Engineer: The target is an actinomycete Activator of Hsp90 ATPase homologue 1/2-like C-terminal domain-containing protein, possibly just one domain of it: MSTTTARTQTHATFVLERDYAAPVDRVWAAFADPDLKKQWFGGGDFEDVEVSEDFRVGGVAINSGTMNGQRSEFRATYTDIVDRERIVYVYDMWNDGVHASTSITTVVLEPTEAGTHLTFTEQGVHLDGVHGPGPEAAAGREHGTGWLLDRIADVVERA

The starting design is an 89-residue minibinder: SRARVIRLASVARRAASEEIWDIAERYHDRRRRSPRRDADADRADAAELIALAKEYLRELGEDDVEGFDVSDFDEEEIDLLFDLIFFPF

Predicted complex (target, then binder):
């Protein structure tokens, strides 16, 4: 029995939507092209950074680094890719080697008259308070994801 | 200093309050919408964030950032602070 830590599991689902003033091919490239993806997804000021991207079904995406002496690790496996339409991946997060969460993410792109509509759906479980109390960890994930989706606009909407 | 920015961001992320999220979103919305920086508003947001971080630590009996003041940070450091708060990991 742990002296201070109880096992917890907090499940959460969120859906975020964005409209980008850019064609579907361009928004898709923000996910599919590692040079574009690192412009909105990468962390700039971490130490010992490991970033890799194998964008195919069964491929693995890694994004890890150290901040303030703490190691953050992201590892995703792509489970479904329908060209220019849908991406599904499962990912885990660790903090200092301790498993913090597991999630399923679904990205759907649909062309519109003005550009592209993106729907980002994530379902996950936050474990053992590794990223703080479960409800707060889930809220932080949603806020941070929304911020990342706003950064996509900066990359894809440049003339 | 960069080390101070990182420590402050780490504290703010641990506190994870709705108020901190609101300040960070307001900062980013303003920076995105305006081609010209509003230095007074940016520093006001940073000062409010620092105050919340200190309050959080006081409630826990910690003093990790107790001596920090908004005047310790330049514009680039404040930008980094707010970016680190939202970085999802």
């Amino acid at each position: 029995m742990s002296t201070t830590t109880a096992r917890t599991q907090t499940h959460a689902t969120f859906v975020l939507e964005r409209d980008y003033a850019a064609p579907v091919d361009r928004v898709w490239a923000a996910f599919a092209d590692p040079d574009l993806k690192k412009q909105w997804f990468g962390g700039g000021d971490f130490e010992d950074v490991e970033v890799s991207e194998d964008f195919r079904v069964g491929g693995v995406a890694i994004n890890s680094g150290t901040m303030n002496g703490q190691r953050s690790e992201f590892r995703a496996t792509y489970t479904d890719i329908v060209d220019r339409e849908r991406i599904v991946y499962v990912y885990d997060m660790w903090n200092d080697g301790v498993h913090a969460s597991t999630s399923i993410t679904t990205v759907v792109l649909e062309p519109t008259e003005a550009g592209t509509h993106l729907t980002f759906t994530e379902q996950g479980v936050h474990l053992d308070g590794v990223h703080g109390p479960g409800p707060e960890a889930a809220a932080g994930r949603e806020h941070g994801t929304g911020w990342l989706l706003d950064r996509i606009a900066d990359v894809v909407e440049r003339a | 200093s960069r080390a101070r920015v990182i420590r402050l961001a780490s504290v703010a992320r641990r506190a994870a309050s709705e108020e901190i999220w609101d300040i960070a979103e307001r900062y980013h919305d303003r920076r995105r919408r305006s081609p010209r920086r509003d230095a007074d508003a940016d520093r006001a947001d940073a000062a409010e964030l620092i105050a919340l971080a200190k309050e959080y630590l006081r409630e826990l009996g910690e003093d990790d950032v107790e001596g920090f003041d908004v005047s310790d940070f330049d514009e680039e450091e404040i930008d980094l602070l707010f970016d680190l708060i939202f970085f999802p990991f």

Where do they meet?

Analyst: The binder's first helix lies against target Asp45, Met67 and Asn68, and its second follows the target helix bearing His143, Trp147 and Asp150. Its fourth helix and tail reach a largely hydrophobic patch that includes target Phe41, Phe46, Phe74 and Met93. All structures and binding effects here are computed, and would need confirming by experiment.

Engineer: In the first round, how does I23T fare against the starting design?

Analyst: About equally, by prediction. Neither isoleucine nor the smaller, more polar threonine makes steady target contact from this spot in the binder's second helix, which may explain the tolerance. The starting design remains the running best.

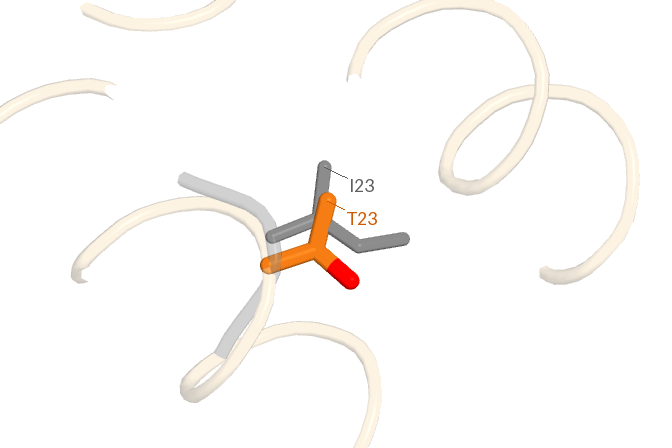
I23T, with no target residue near enough to draw; close-ups show old side chains in gray, new ones in orange and target residues in blue. Each close-up shows one of several predicted models, with close polar atoms joined by dashes; the text counts only contacts that most of the models share.

Engineer: Good or bad for binding: E25D?

Analyst: Good, the prediction says. Glu25, in the binder's second helix, only grazes target His143, whereas aspartate rests against it and forms a hydrogen bond. The shorter side chain probably positions the same charge better. E25D joins the running best.

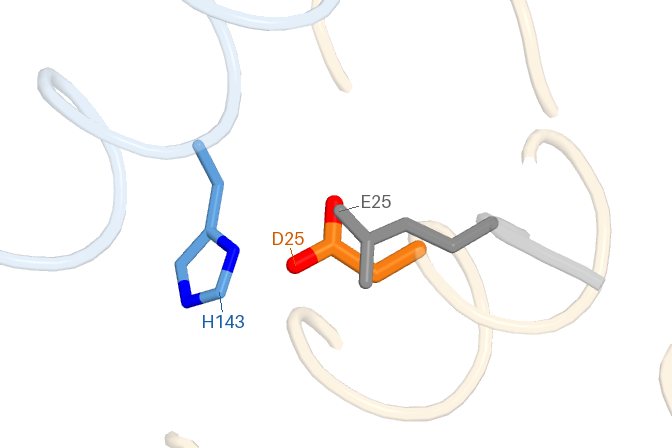
E25D beside target His143.

Engineer: Does F89A make this a better binder?

Analyst: No, it is predicted to make a far worse one. The binder's last residue, Phe89, nestles against target Phe41, Phe46, Asn63 and Phe74, with a backbone hydrogen bond to Ser72. With alanine, no reliable binding arrangement emerges, suggesting that the ring anchors the tail.

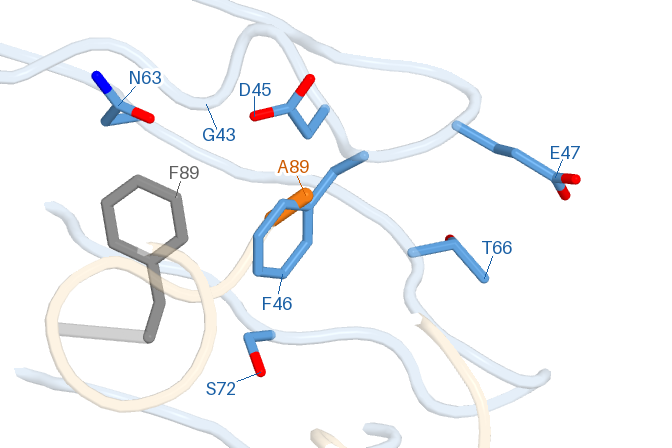
F89A laid onto the earlier design's pose, near target Phe46, Asn63 and Ser72.

Engineer: Tell me plainly whether F89H helps or harms.

Analyst: It harms predicted binding greatly. Histidine still touches target Phe46 and Asn63, even hydrogen-bonding to the latter, but loses Phe41 and Phe74. Taken with the alanine result, this suggests the patch needs a large nonpolar ring, whose loss one new hydrogen bond cannot repay.

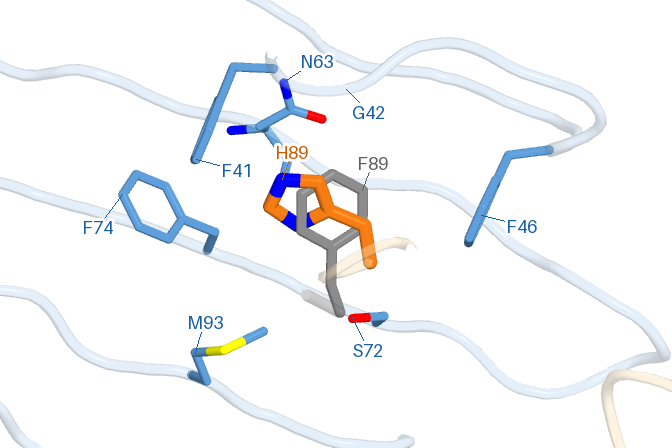
F89H among target Phe41, Phe46, Asn63 and Phe74.

Engineer: Is R2P likely to hurt the interaction?

Analyst: Yes, it is expected to hurt badly. Arg2, in the binder's first helix, forms a salt bridge with target Asp45, while proline makes no lasting contact. Losing that charge pair is a plausible cause, though proline may also alter the start of the helix.

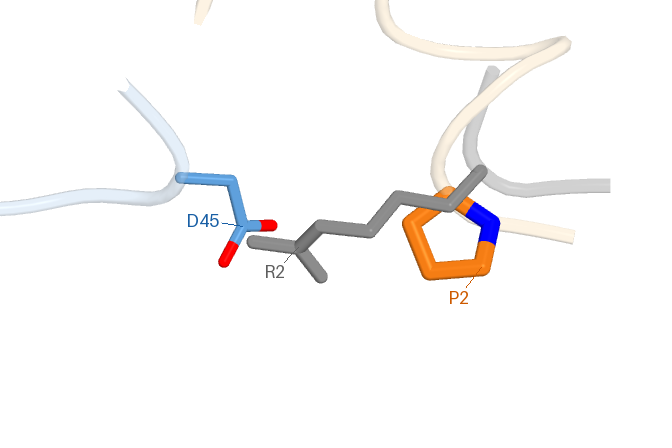
R2P beside target Asp45.

Engineer: Real talk, is I6F bad news for binding?

Analyst: Yes, modelled binding suffers. Both residues lean on target Met67 and Asn68 from the binder's first helix. Farther away, the tail gains contacts with target Tyr91, Arg141 and Gly144 but loses Asn63. These shifts don't clearly explain the decline.

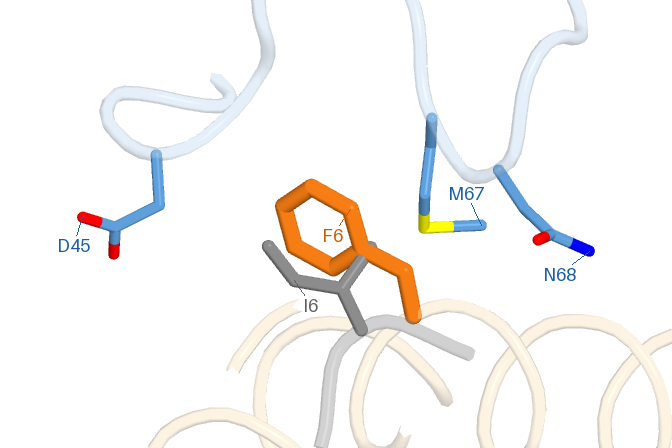
I6F with target Asp45, Met67 and Asn68.

Engineer: How does the combination of E18D, R32E and F87L fare against the running best?

Analyst: Far worse in the prediction, with no dependable placement on the target. Beforehand, Glu18 in the binder's second helix scarcely reaches the target, while Arg32 lies against target Asp150. In the tail, Phe87 covers target Gly42, Gly43, Phe46 and Trp147. A glutamate near Asp150 could be repelled, but no mutation can be singled out.

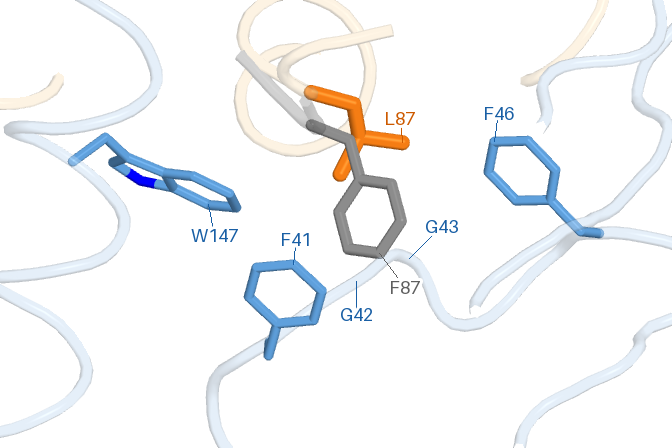
F87L with target Gly42, Gly43, Phe46 and Trp147.

Engineer: Is H28W good or bad for binding?

Analyst: Bad, as computed. His28, in the binder's second helix, sits against target Trp147, and so does tryptophan. The larger ring finds no new partner. Histidine may simply fit better, although the contacts alone don't show why.

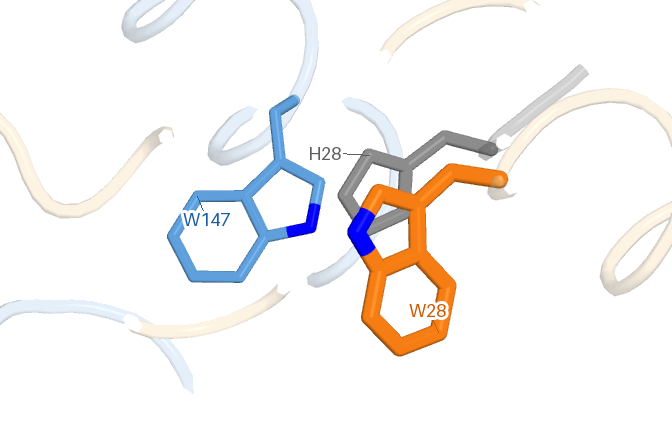
H28W beside target Trp147.

Engineer: Do A16D, W21D and H28Q together make a better binder?

Analyst: No, a far worse one by prediction, with no convincing bound structure. Binder Ala16 sits in a loop skimming target His131, Gly132 and Glu136. Trp21, in the second helix, covers target Ala139, Gly140 and His143 and hydrogen-bonds to the Glu136 backbone. This round removes that ring and His28's while putting acids near an acidic target residue. Any of these could contribute.

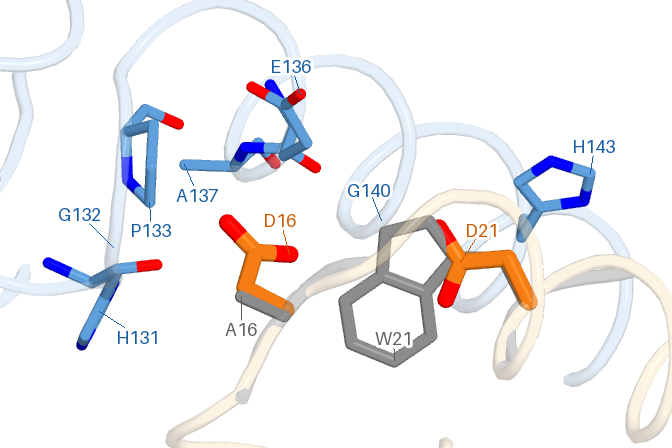
W21D and A16D laid onto the earlier design's pose, near target His131, Glu136, Gly140 and His143.

Engineer: Plainly, do S10W, F86Y and F89A together help or harm?

Analyst: They harm predicted binding severely, and the binder sits differently. Position 10 in its first helix trades target Asn68 for Met1, Gly132 and Pro133. Position 86 in its fourth keeps target His143, Gly144 and Trp147 and adds Gly140. Binder Ala89 makes only glancing contacts. F89A is very damaging alone, so it may suffice here, leaving the other two unjudged.

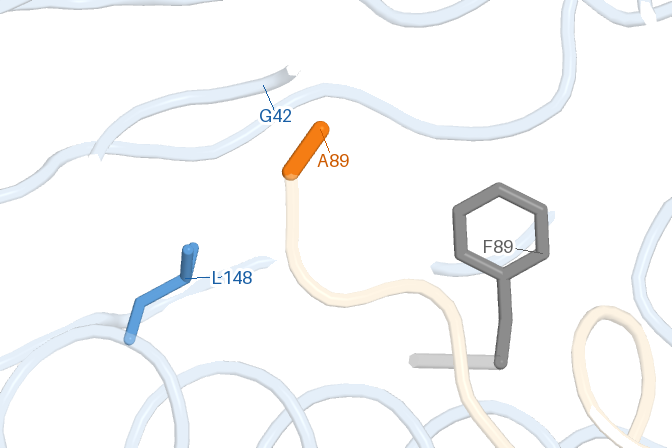
F89A with the old binder laid onto the new pose, near target Gly42 and Leu148.

Engineer: Are D29A, F87A and P88L together likely to hurt the interaction?

Analyst: No, they are predicted to help a great deal, and all three enter the running best. In the binder's tail, Ala87 keeps target Gly43 and Phe46 but gives up Gly42 and Trp147. Where Pro88 touches target Leu148, Leu88 meets Met93 and makes a backbone hydrogen bond to Ser72. Position 29, in the second helix, has no steady contact either way, and binder Ile6 loses target Met67.

Replacing proline frees the backbone and supplies an amide hydrogen, and a smaller neighbor might let the tail settle better. That is an inference, and the credit belongs to the set.

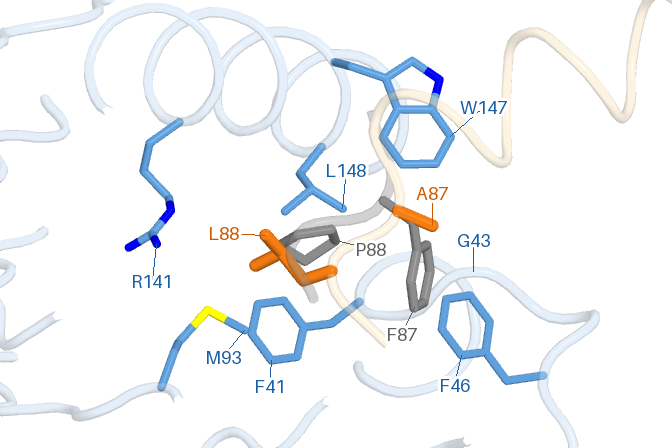
F87A and P88L with target Gly43, Phe46, Met93, Trp147 and Leu148.

Engineer: Is D22E bad news for binding?

Analyst: No, the predicted news is neutral. Asp22, in the binder's second helix, just brushes target His143, and glutamate holds no steady contact. The charge is unchanged, and there seems little to lose. The running best keeps aspartate.

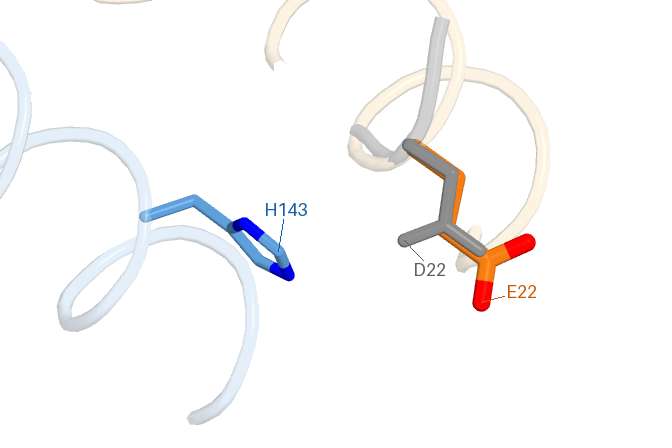
D22E near target His143.

Engineer: How does a variant with A16K, E18M and I23T compare with the running best?

Analyst: It fares worse in the prediction. Binder positions 16 and 18 go from faint to closer contact, with lysine against target His131 and Gly132, and methionine against Pro135, Glu136 and Ala139. Binder Thr23 stays off the interface. The contacts don't account for the loss, but they show that touching more of the target is no guarantee of improvement.

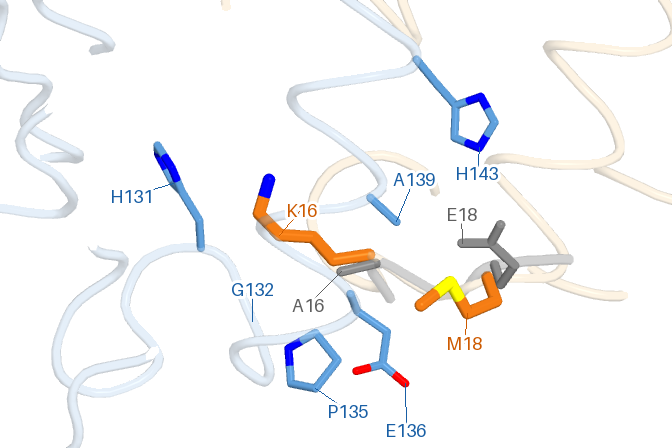
A16K and E18M with target His131, Gly132, Pro135, Glu136 and Ala139.

Engineer: Good or bad for binding: H28A?

Analyst: Very bad, as modelled. Alanine still touches target Trp147, but offers much less surface than histidine. Binder Trp21 and Arg32 also lose their hydrogen bonds to the target backbone at Glu136 and Asp150, and Arg32 ends up near the like charge of target Arg18. Since tryptophan also falls short, histidine's size and polarity may be what seats this helix.

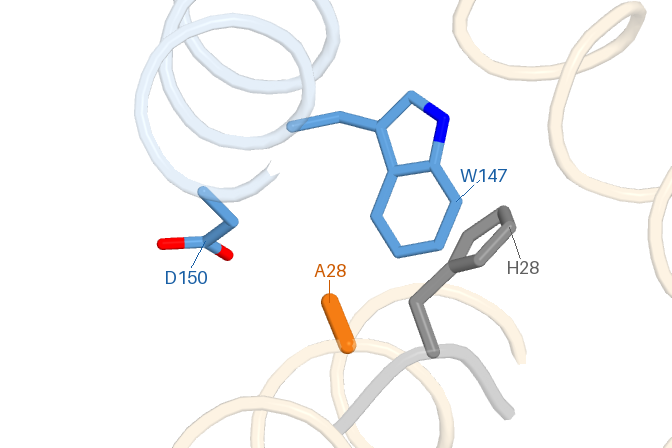
H28A with target Trp147 and Asp150.

Engineer: Does W21Y make this a better binder?

Analyst: No, a worse one is predicted. Tyrosine preserves the packing against target Ala139, Gly140 and His143 but lacks tryptophan's hydrogen bond to the Glu136 backbone. That bond may be the difference, although contacts also shift elsewhere: the tail gains some, and binder Arg2 stops packing against target Asp45.

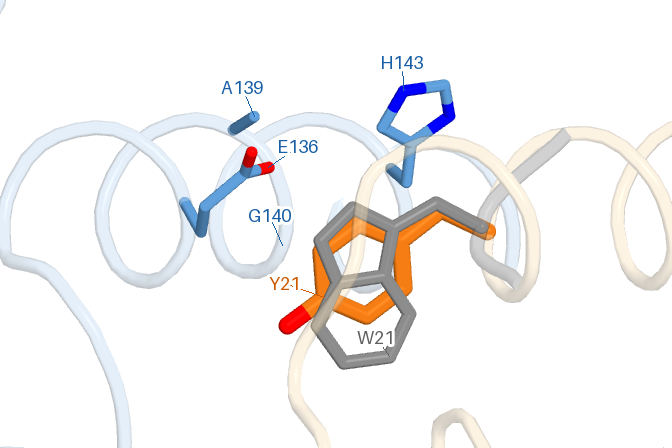
W21Y with target Glu136, Ala139, Gly140 and His143.

Engineer: Tell me plainly whether R13M helps or harms.

Analyst: It harms computed binding by a wide margin. Arg13, in the binder's first helix, lies against target Met67, and methionine does too, so the contacts leave this unexplained. Arginine's charge or reach might matter.

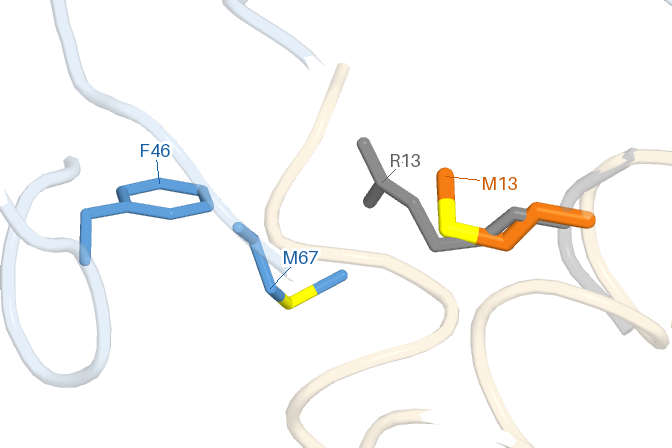
R13M with target Phe46 and Met67.

Engineer: Are A9L, A16R and H28R together bad news for binding?

Analyst: Yes, predicted binding suffers heavily, and no trustworthy complex emerges. In the running best, Ala9 in the first helix only grazes target Met67, Ala16 skims the target loop around His131, and His28 meets target Trp147. Longer side chains could crowd these spots, and the other His28 results make H28R a suspect, but this round cannot separate the three.

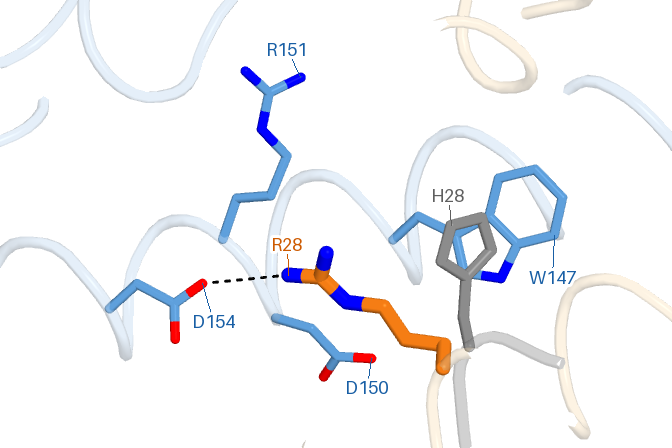
H28R with target Trp147, Asp150, Arg151 and Asp154.

Engineer: Which design is best overall?

Analyst: The one carrying E25D, D29A, F87A and P88L. It is predicted to bind far better than the start, with a confidently modelled interface.

Its sequence is: SRARVIRLASVARRAASEEIWDIADRYHARRRRSPRRDADADRADAAELIALAKEYLRELGEDDVEGFDVSDFDEEEIDLLFDLIFALF

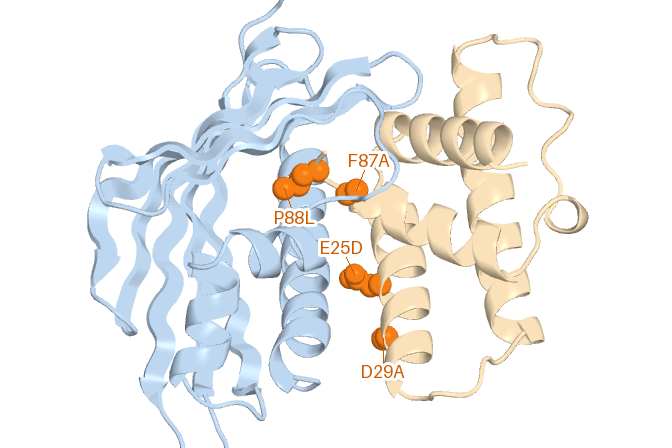
The final complex, with the target pale blue, the binder pale orange and side chains that differ from the start as orange spheres.

Engineer: So what does this target want from a binder?

Analyst: The predictions favor a tail anchored by phenylalanine at binder position 89, against target Phe41 and Phe74. Just before it, they favor a small Ala87 and a hydrophobic Leu88 reaching target Met93 and Ser72, though these are supported only as a set with Ala29.

Along the binder's second helix, they favor Trp21 for packing and a hydrogen bond to the target backbone, the short acid Asp25 for target His143, and the mid-sized ring of His28 for target Trp147. In the first helix, they favor a positive Arg2 opposite target Asp45, isoleucine over phenylalanine at position 6, and Arg13 beside target Met67.

They argue against shrinking the ring at binder position 89 or making it polar, making position 28 much larger or smaller, and giving up either of those arginines. Mild changes at positions 22 and 23, which hardly engage the target, appear to matter little. Extra bulk or contact alone does not reliably improve predicted binding, which seems to depend on how well each side chain fits its own part of the site.